# Nanobody substitutions against the molybdopterin synthase sulfur carrier subunit

The target was the molybdopterin synthase sulfur carrier subunit from Pezizomycotina.

Target sequence: MSTFQIHYFASASTYTGRNTESLPAPLPLSSLFDTLEAKYPGIKEKVLSSCSISLGDEYVDLVSDGEKSGNEGLLIQGGDEVAIIPPVSSG

Starting nanobody, numbered sequentially along the chain: EVQLVESGGGVVQPGGSLRLSCAASGFAISSQAMNWYRQAAGIERELIAAIDRDGGLYYVDSVKGRFTISRDNSENTMYLQMNSLRAEDTGLYYCARTVKRPGGSPWYIRYYPSWGQGTLVTVSS

Modelled complex:
Amino acid sequence: MSTFQIHYFASASTYTGRNTESLPAPLPLSSLFDTLEAKYPGIKEKVLSSCSISLGDEYVDLVSDGEKSGNEGLLIQGGDEVAIIPPVSSG
Amino acid sequence: EVQLVESGGGVVQPGGSLRLSCAASGFAISSQAMNWYRQAAGIERELIAAIDRDGGLYYVDSVKGRFTISRDNSENTMYLQMNSLRAEDTGLYYCARTVKRPGGSPWYIRYYPSWGQGTLVTVSS
């Protein structure tokens, strides 16, 4: 069974209680948020709704309200690195 | 030139089996993740199975235990073995690889399936 590494920054790290963890791969990116919600109830609304997501060294565009496309067909593969990056709170 | 050609579709009775093929050209099928999608009438295509570059497998719940994805690197071909077929499995089946394009903003990337023509599977009594 292969895994990918997920990294939680800022409020994502606080909410999950972790900086990083391994999750089973492969996983469609479109399923990532539901997978995290099952593991960390409430995370979609409280954290993920405002986050940027990176896969490797690229930010990946997520479906937002009013937009119809997302990362269709994108598979997070074994050995990949994913980052959950909440917005920085600033003035 | 990258091409994907699906074949192996046909008409079967419920409980029957089919094996779909996805012949690839223009790239090595082992070098990236490959997906199977299906499209029932009036519905968007849905991802049903995937194999990653390391051979890791993904299936949606509705096909787990019935469908098996595999590939033969020497023939540059991916397969979908479909067993215990049901009427709801009827549809067009596509293999795909992903391609990246600029996203909806200048800083983001979107990934989209690159499709073949599809092969029709009909499960009827």

Every structure and binding effect described here was predicted by computation, not measured.

## Round 1: Y108G

Y108G, in the binder's CDR3, was predicted to impair binding. The tyrosine had hydrogen-bonded to target S52 and rested against Y59, V60 and D61. With glycine, no reliable pose emerged, perhaps because the ring's contacts were gone and the loop was more flexible.

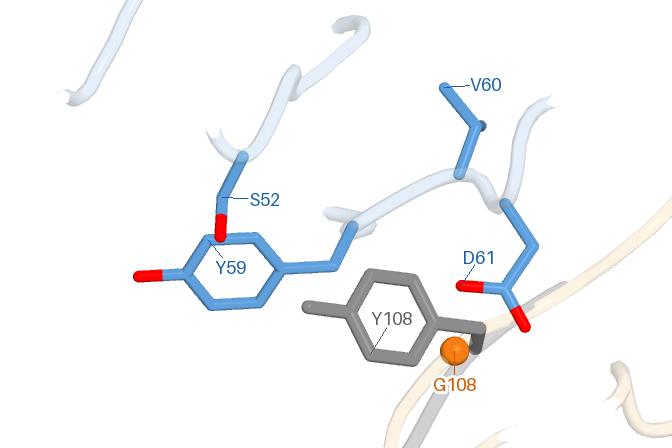
Y108G beside target S52, Y59, V60 and D61, with the old side chain gray, the new residue orange and the target blue. Only one of the repeated predictions is pictured each time, with dashes for its possible hydrogen bonds; a bond that most other predictions lack is treated as absent in the text.

## Round 2: R53T

The CDR2 substitution R53T was predicted to impair binding severely. Arginine had formed a salt bridge with target D80 and lain against Q77, hydrogen-bonding to it through both backbone and side chain. The variant could not be placed with confidence; short, neutral threonine probably lacked the necessary reach and charge.

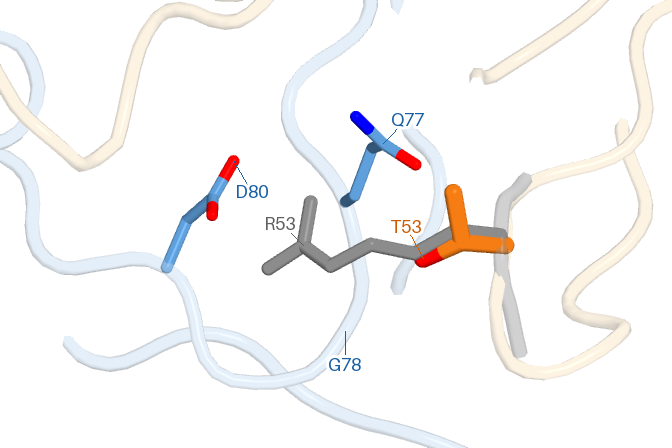
R53T overlaid on the earlier pose, near target Q77, G78 and D80.

## Round 3: D54N

Predicted binding improved with D54N in CDR2, and this variant became the best design so far. Aspartate had only grazed target G78, whereas asparagine hydrogen-bonded to its backbone. An amide can donate a hydrogen bond where a carboxylate cannot, which plausibly explained the gain.

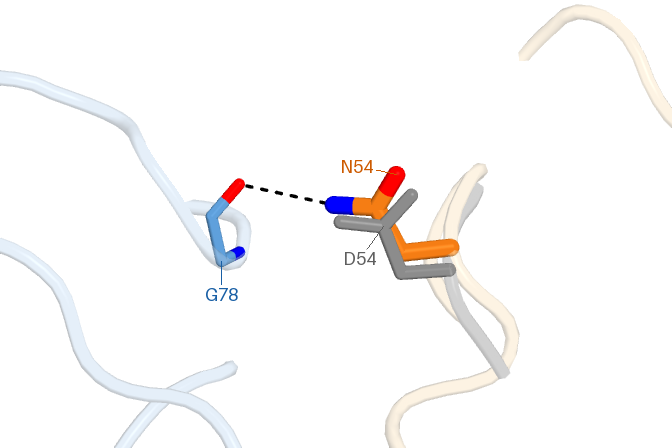
D54N beside target G78.

## Round 4: Y58A

Y58A, also in CDR2, greatly impaired predicted binding relative to the D54N design. The tyrosine had rested on target P28, and the alanine variant had no dependable pose. Aromatic rings pair well with proline, and a methyl group was probably too small a replacement.

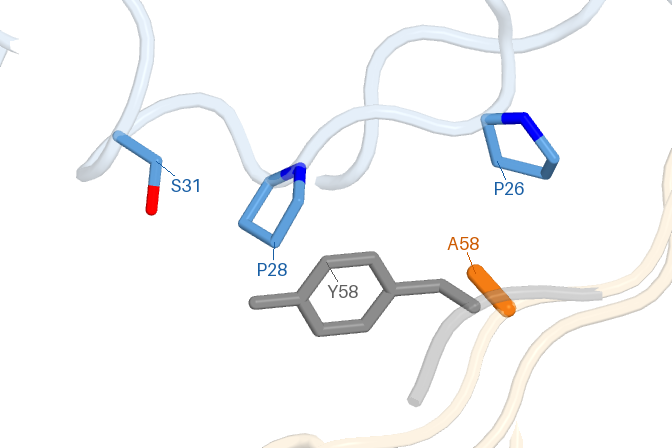
Y58A with target P26, P28 and S31.

## Round 5: P113R

In CDR3, P113R was predicted to impair binding sharply. Proline had lain against target E72. Although arginine offered that glutamate an opposite charge, no convincing complex resulted. The site may have needed proline's compactness or its restraint on the backbone.

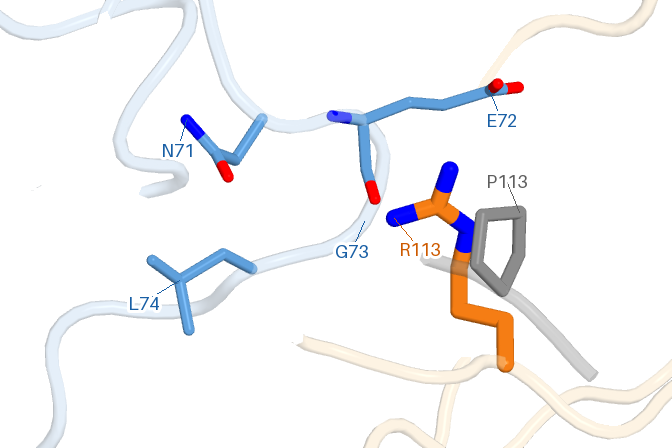
P113R superimposed on the earlier pose, with target N71, E72, G73 and L74.

## Round 6: I109V

I109V in CDR3 was predicted to improve binding and was carried forward with D54N. Like isoleucine, valine touched target E58 and made backbone-to-backbone hydrogen bonds with Y59 and D61. Elsewhere, binder K100 gained packing against target E58, while binder Y111 lost its hydrogen bond to that residue. This exchange did not clearly explain the improvement.

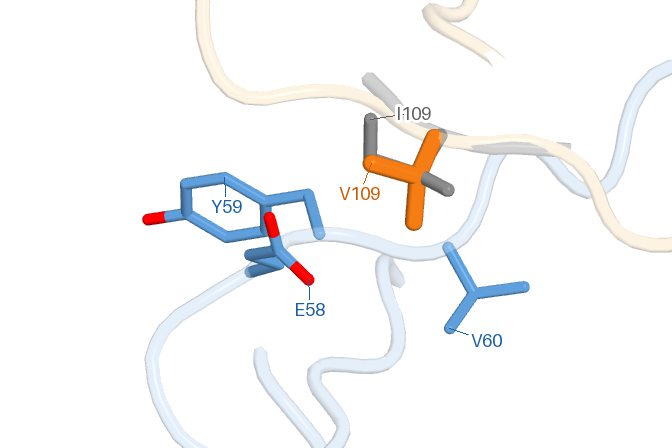
I109V alongside target E58, Y59 and V60.

## Round 7: Y108G

Made this time in the D54N/I109V design, Y108G again impaired predicted binding. Tyrosine had contacted target Y59 and D61, but glycine merely brushed Y59. Binder V109 gained contact with target V60, while binder W107 lost its backbone hydrogen bond with Y59, suggesting that the ring helped position the neighboring backbone.

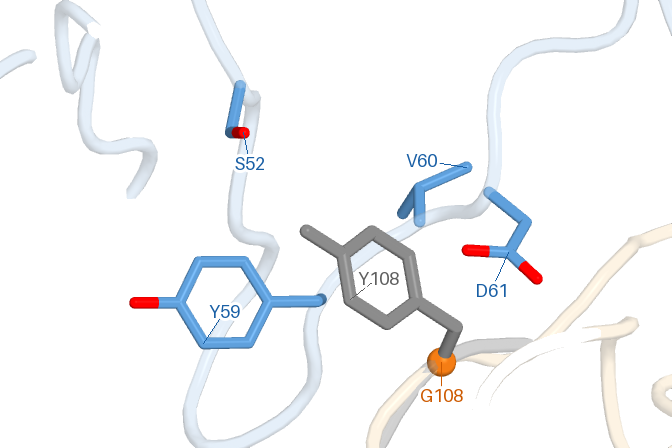
Y108G with target S52, Y59, V60 and D61.

## Round 8: G56R

G56R in CDR2 was predicted to impair binding greatly. Glycine had made only marginal contact with target P26, yet replacing it left the binder without a reliable placement. Arginine may have crowded the interface or disturbed a turn that depended on glycine.

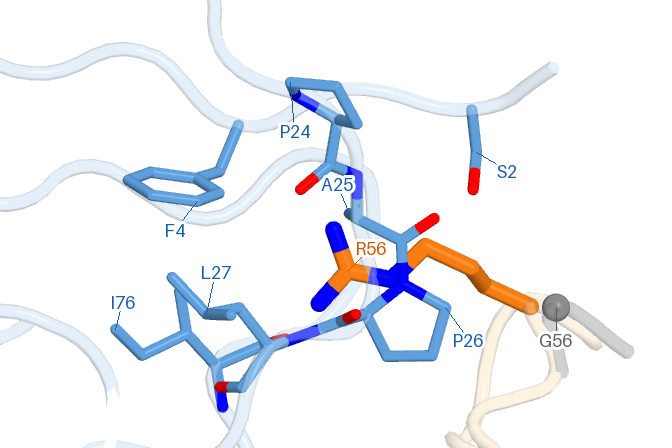
G56R laid onto the earlier pose, near target residues including P24, A25, P26 and L27.

## Round 9: P113Y

P113Y impaired computed binding. In place of proline's contact with target E72, tyrosine touched S69, G70 and G73 and hydrogen-bonded to the G73 backbone. However, binder N35 and Y37 lost their own hydrogen bonds to that backbone. The new contacts apparently did not repay the loss of the old ones.

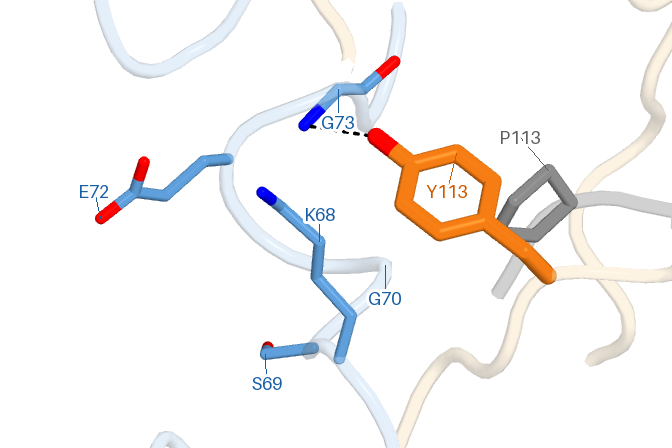
P113Y among target K68, S69, G70, E72 and G73.

## Round 10: Y58W

Y58W was predicted to improve binding, making D54N/Y58W/I109V the best design so far. Tryptophan sat against target P28 as tyrosine had, and its broader ring may have covered the proline more fully. The gain came even though binder P113 lost contact with target E72.

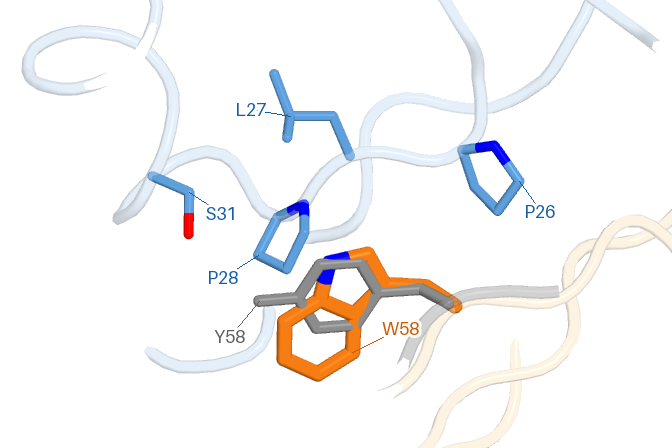
Y58W beside target P26, L27, P28 and S31.

## Round 11: A33R

The CDR1 substitution A33R strongly impaired predicted binding. Alanine had fitted against target L75 and Q77, whereas the arginine variant yielded no trustworthy pose. A long, charged side chain was probably hard to accommodate so close to the leucine.

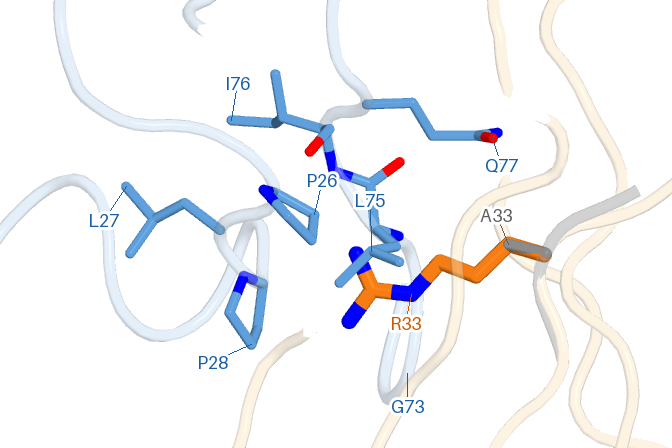
A33R overlaid on the earlier pose, with target residues including G73, L75, I76 and Q77.

## Round 12: Y108W

Y108W was predicted to impair binding. Tryptophan kept tyrosine's contacts with target Y59 and D61 and added V60, so the contacts alone did not account for the result. Touching more of the target did not necessarily mean fitting it better.

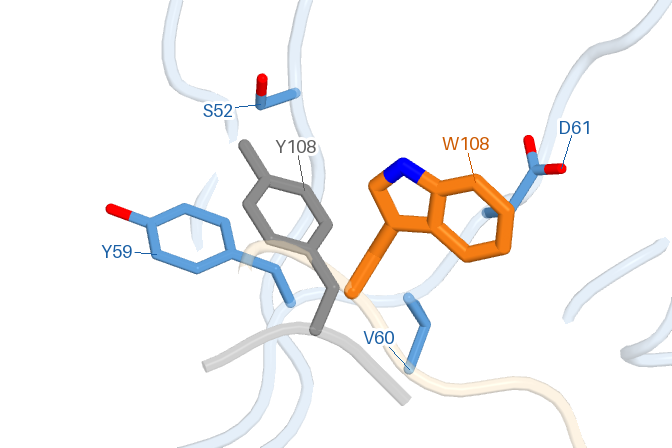
Y108W near target S52, Y59, V60 and D61.

## Round 13: A50Y

With A50Y in CDR2, modelled binding was severely impaired. The alanine methyl group had made a nonpolar contact with target L75, and the tyrosine variant could not be positioned reliably. The space beside the leucine seemed too tight for a ring.

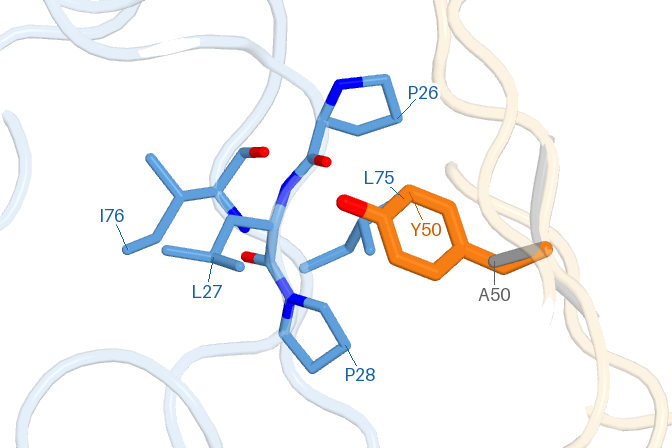
A50Y superimposed on the earlier pose, near target P26, L27, P28, L75 and I76.

## Round 14: Y111K

Y111K in CDR3 was predicted to impair binding by a wide margin. Tyrosine had leaned on target L74 while its backbone hydrogen-bonded to N71. No credible pose emerged with lysine, whose flexible, charged side chain was probably a poorer partner for leucine.

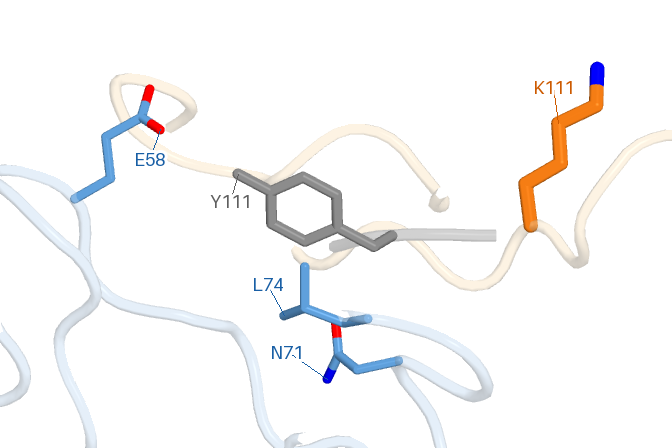
Y111K laid onto the earlier pose, with target E58, N71 and L74.

## Round 15: R53Y

R53Y greatly impaired predicted binding. Tyrosine retained the packing and backbone hydrogen bond with target Q77, but lost arginine's side-chain hydrogen bond to Q77 and salt bridge with D80. A new contact between binder V109 and target V60 evidently did not compensate.

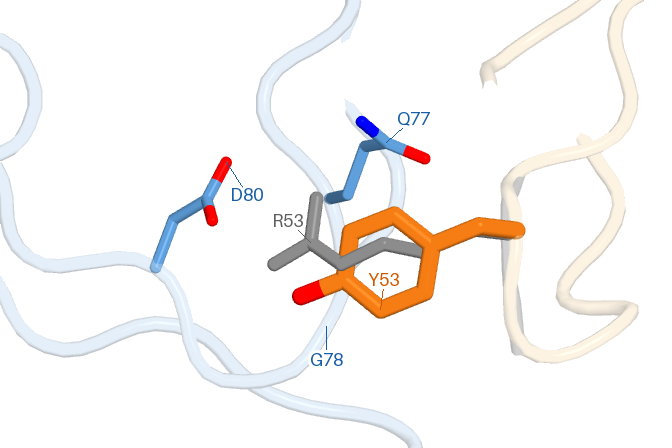
R53Y beside target Q77, G78 and D80.

## Round 16: V109R

Binding was predicted to be impaired by V109R. Arginine stayed against target E58 and formed a salt bridge with it, but valine's backbone hydrogen bonds with Y59 and D61 disappeared. Binder K100 also lost its packing on E58, and binder G104 its hydrogen bond to D61, although binder Y108 and Y112 gained contacts with target V60 and G70, respectively. Backbone pairing appeared to matter more than the added charge pair.

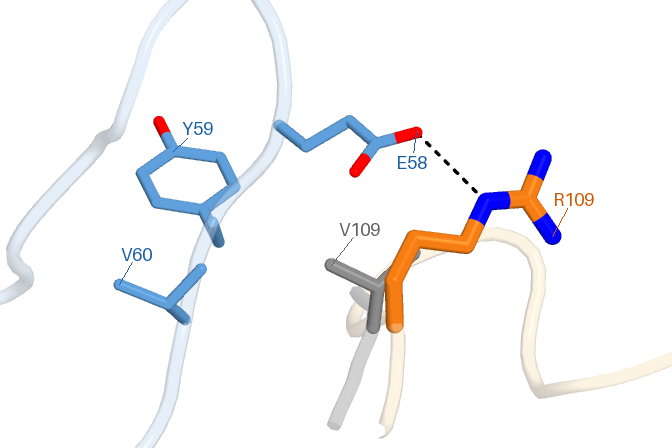
V109R alongside target E58, Y59 and V60.

## Round 17: Y108N

Y108N impaired modelled binding. Asparagine kept the contact with target D61 but lost that with Y59, while binder V109 and Y111 both came to touch target V60. The small amide probably could not replace the ring's packing against Y59.

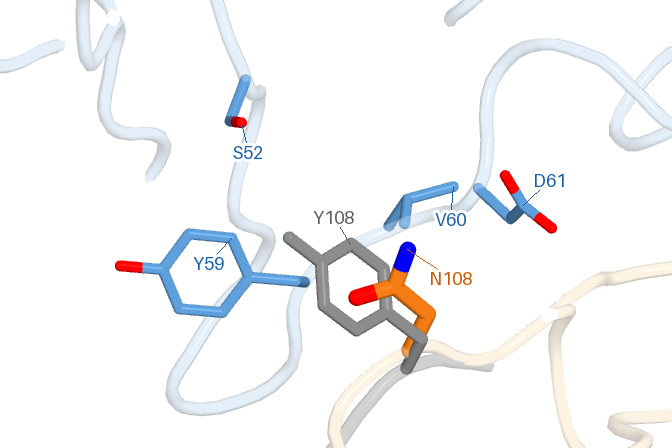
Y108N with target S52, Y59, V60 and D61.

## Round 18: R53N

R53N was predicted to impair binding severely. Asparagine still lay against target Q77 and bonded to it through the binder backbone, but the side-chain hydrogen bond and the salt bridge to target D80 were gone. Together with the threonine and tyrosine variants, this suggested that polarity could not stand in for arginine's length and charge.

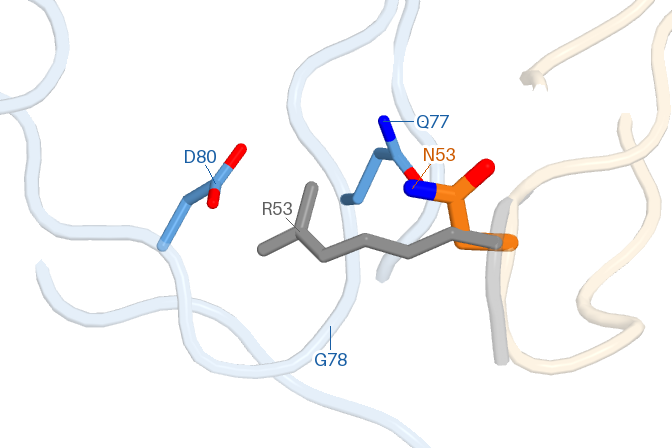
R53N near target Q77, G78 and D80.

## Round 19: Y111R

Y111R sharply impaired predicted binding. Where tyrosine had supplied packing against target L74 and backbone hydrogen bonding to N71, arginine gave no dependable pose. As with lysine, a positive side chain seemed a poor substitute for the aromatic ring.

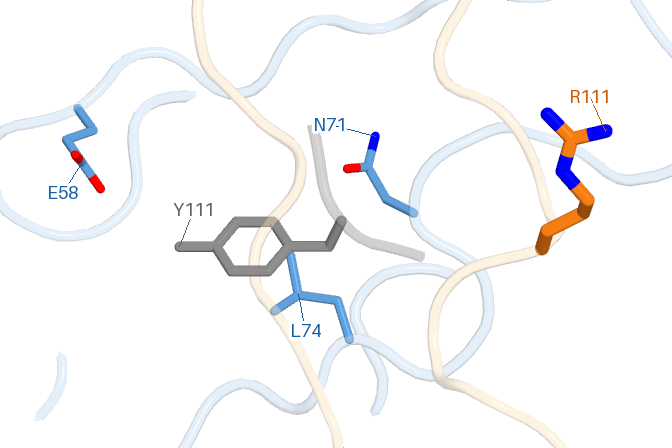
Y111R overlaid on the earlier pose, with target E58, N71 and L74.

## The final design: D54N/Y58W/I109V

The best design overall came from round 10 and carried D54N/Y58W/I109V. It had a confidently modelled interface and was predicted to bind far better than the starting nanobody.

Final sequence: EVQLVESGGGVVQPGGSLRLSCAASGFAISSQAMNWYRQAAGIERELIAAIDRNGGLWYVDSVKGRFTISRDNSENTMYLQMNSLRAEDTGLYYCARTVKRPGGSPWYVRYYPSWGQGTLVTVSS

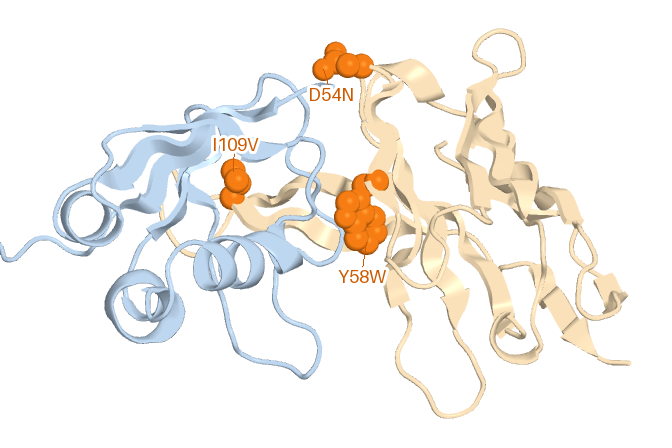
The whole final complex, with the target pale blue, the binder pale orange and the D54N/Y58W/I109V side chains as orange spheres.

## What this target wants from a binder

In the binder's CDR2, the predictions favored arginine at 53 to engage target Q77 and D80, a neutral hydrogen-bond donor at 54 for the target G78 backbone, and a broad aromatic ring at 58 against target P28. They also favored keeping residues small nearby: alanine at binder 33 and 50, facing target L75, and glycine at 56.

In CDR3, they favored backbone pairing with target Y59 and D61, with valine at binder 109 and tyrosine at 108 preferred over the alternatives tried. Tyrosine at 111 suited target L74, and proline remained the preferred residue at 113. Binder K100 formed a salt bridge with target E58, but its contribution was never tested by substitution.

The predictions disfavored adding bulk at the small positions, removing the aromatic rings, replacing binder R53, and gaining new contacts at the cost of existing backbone hydrogen bonds. Despite the acidic residues on this face of the target, every newly introduced arginine or lysine was predicted to impair binding.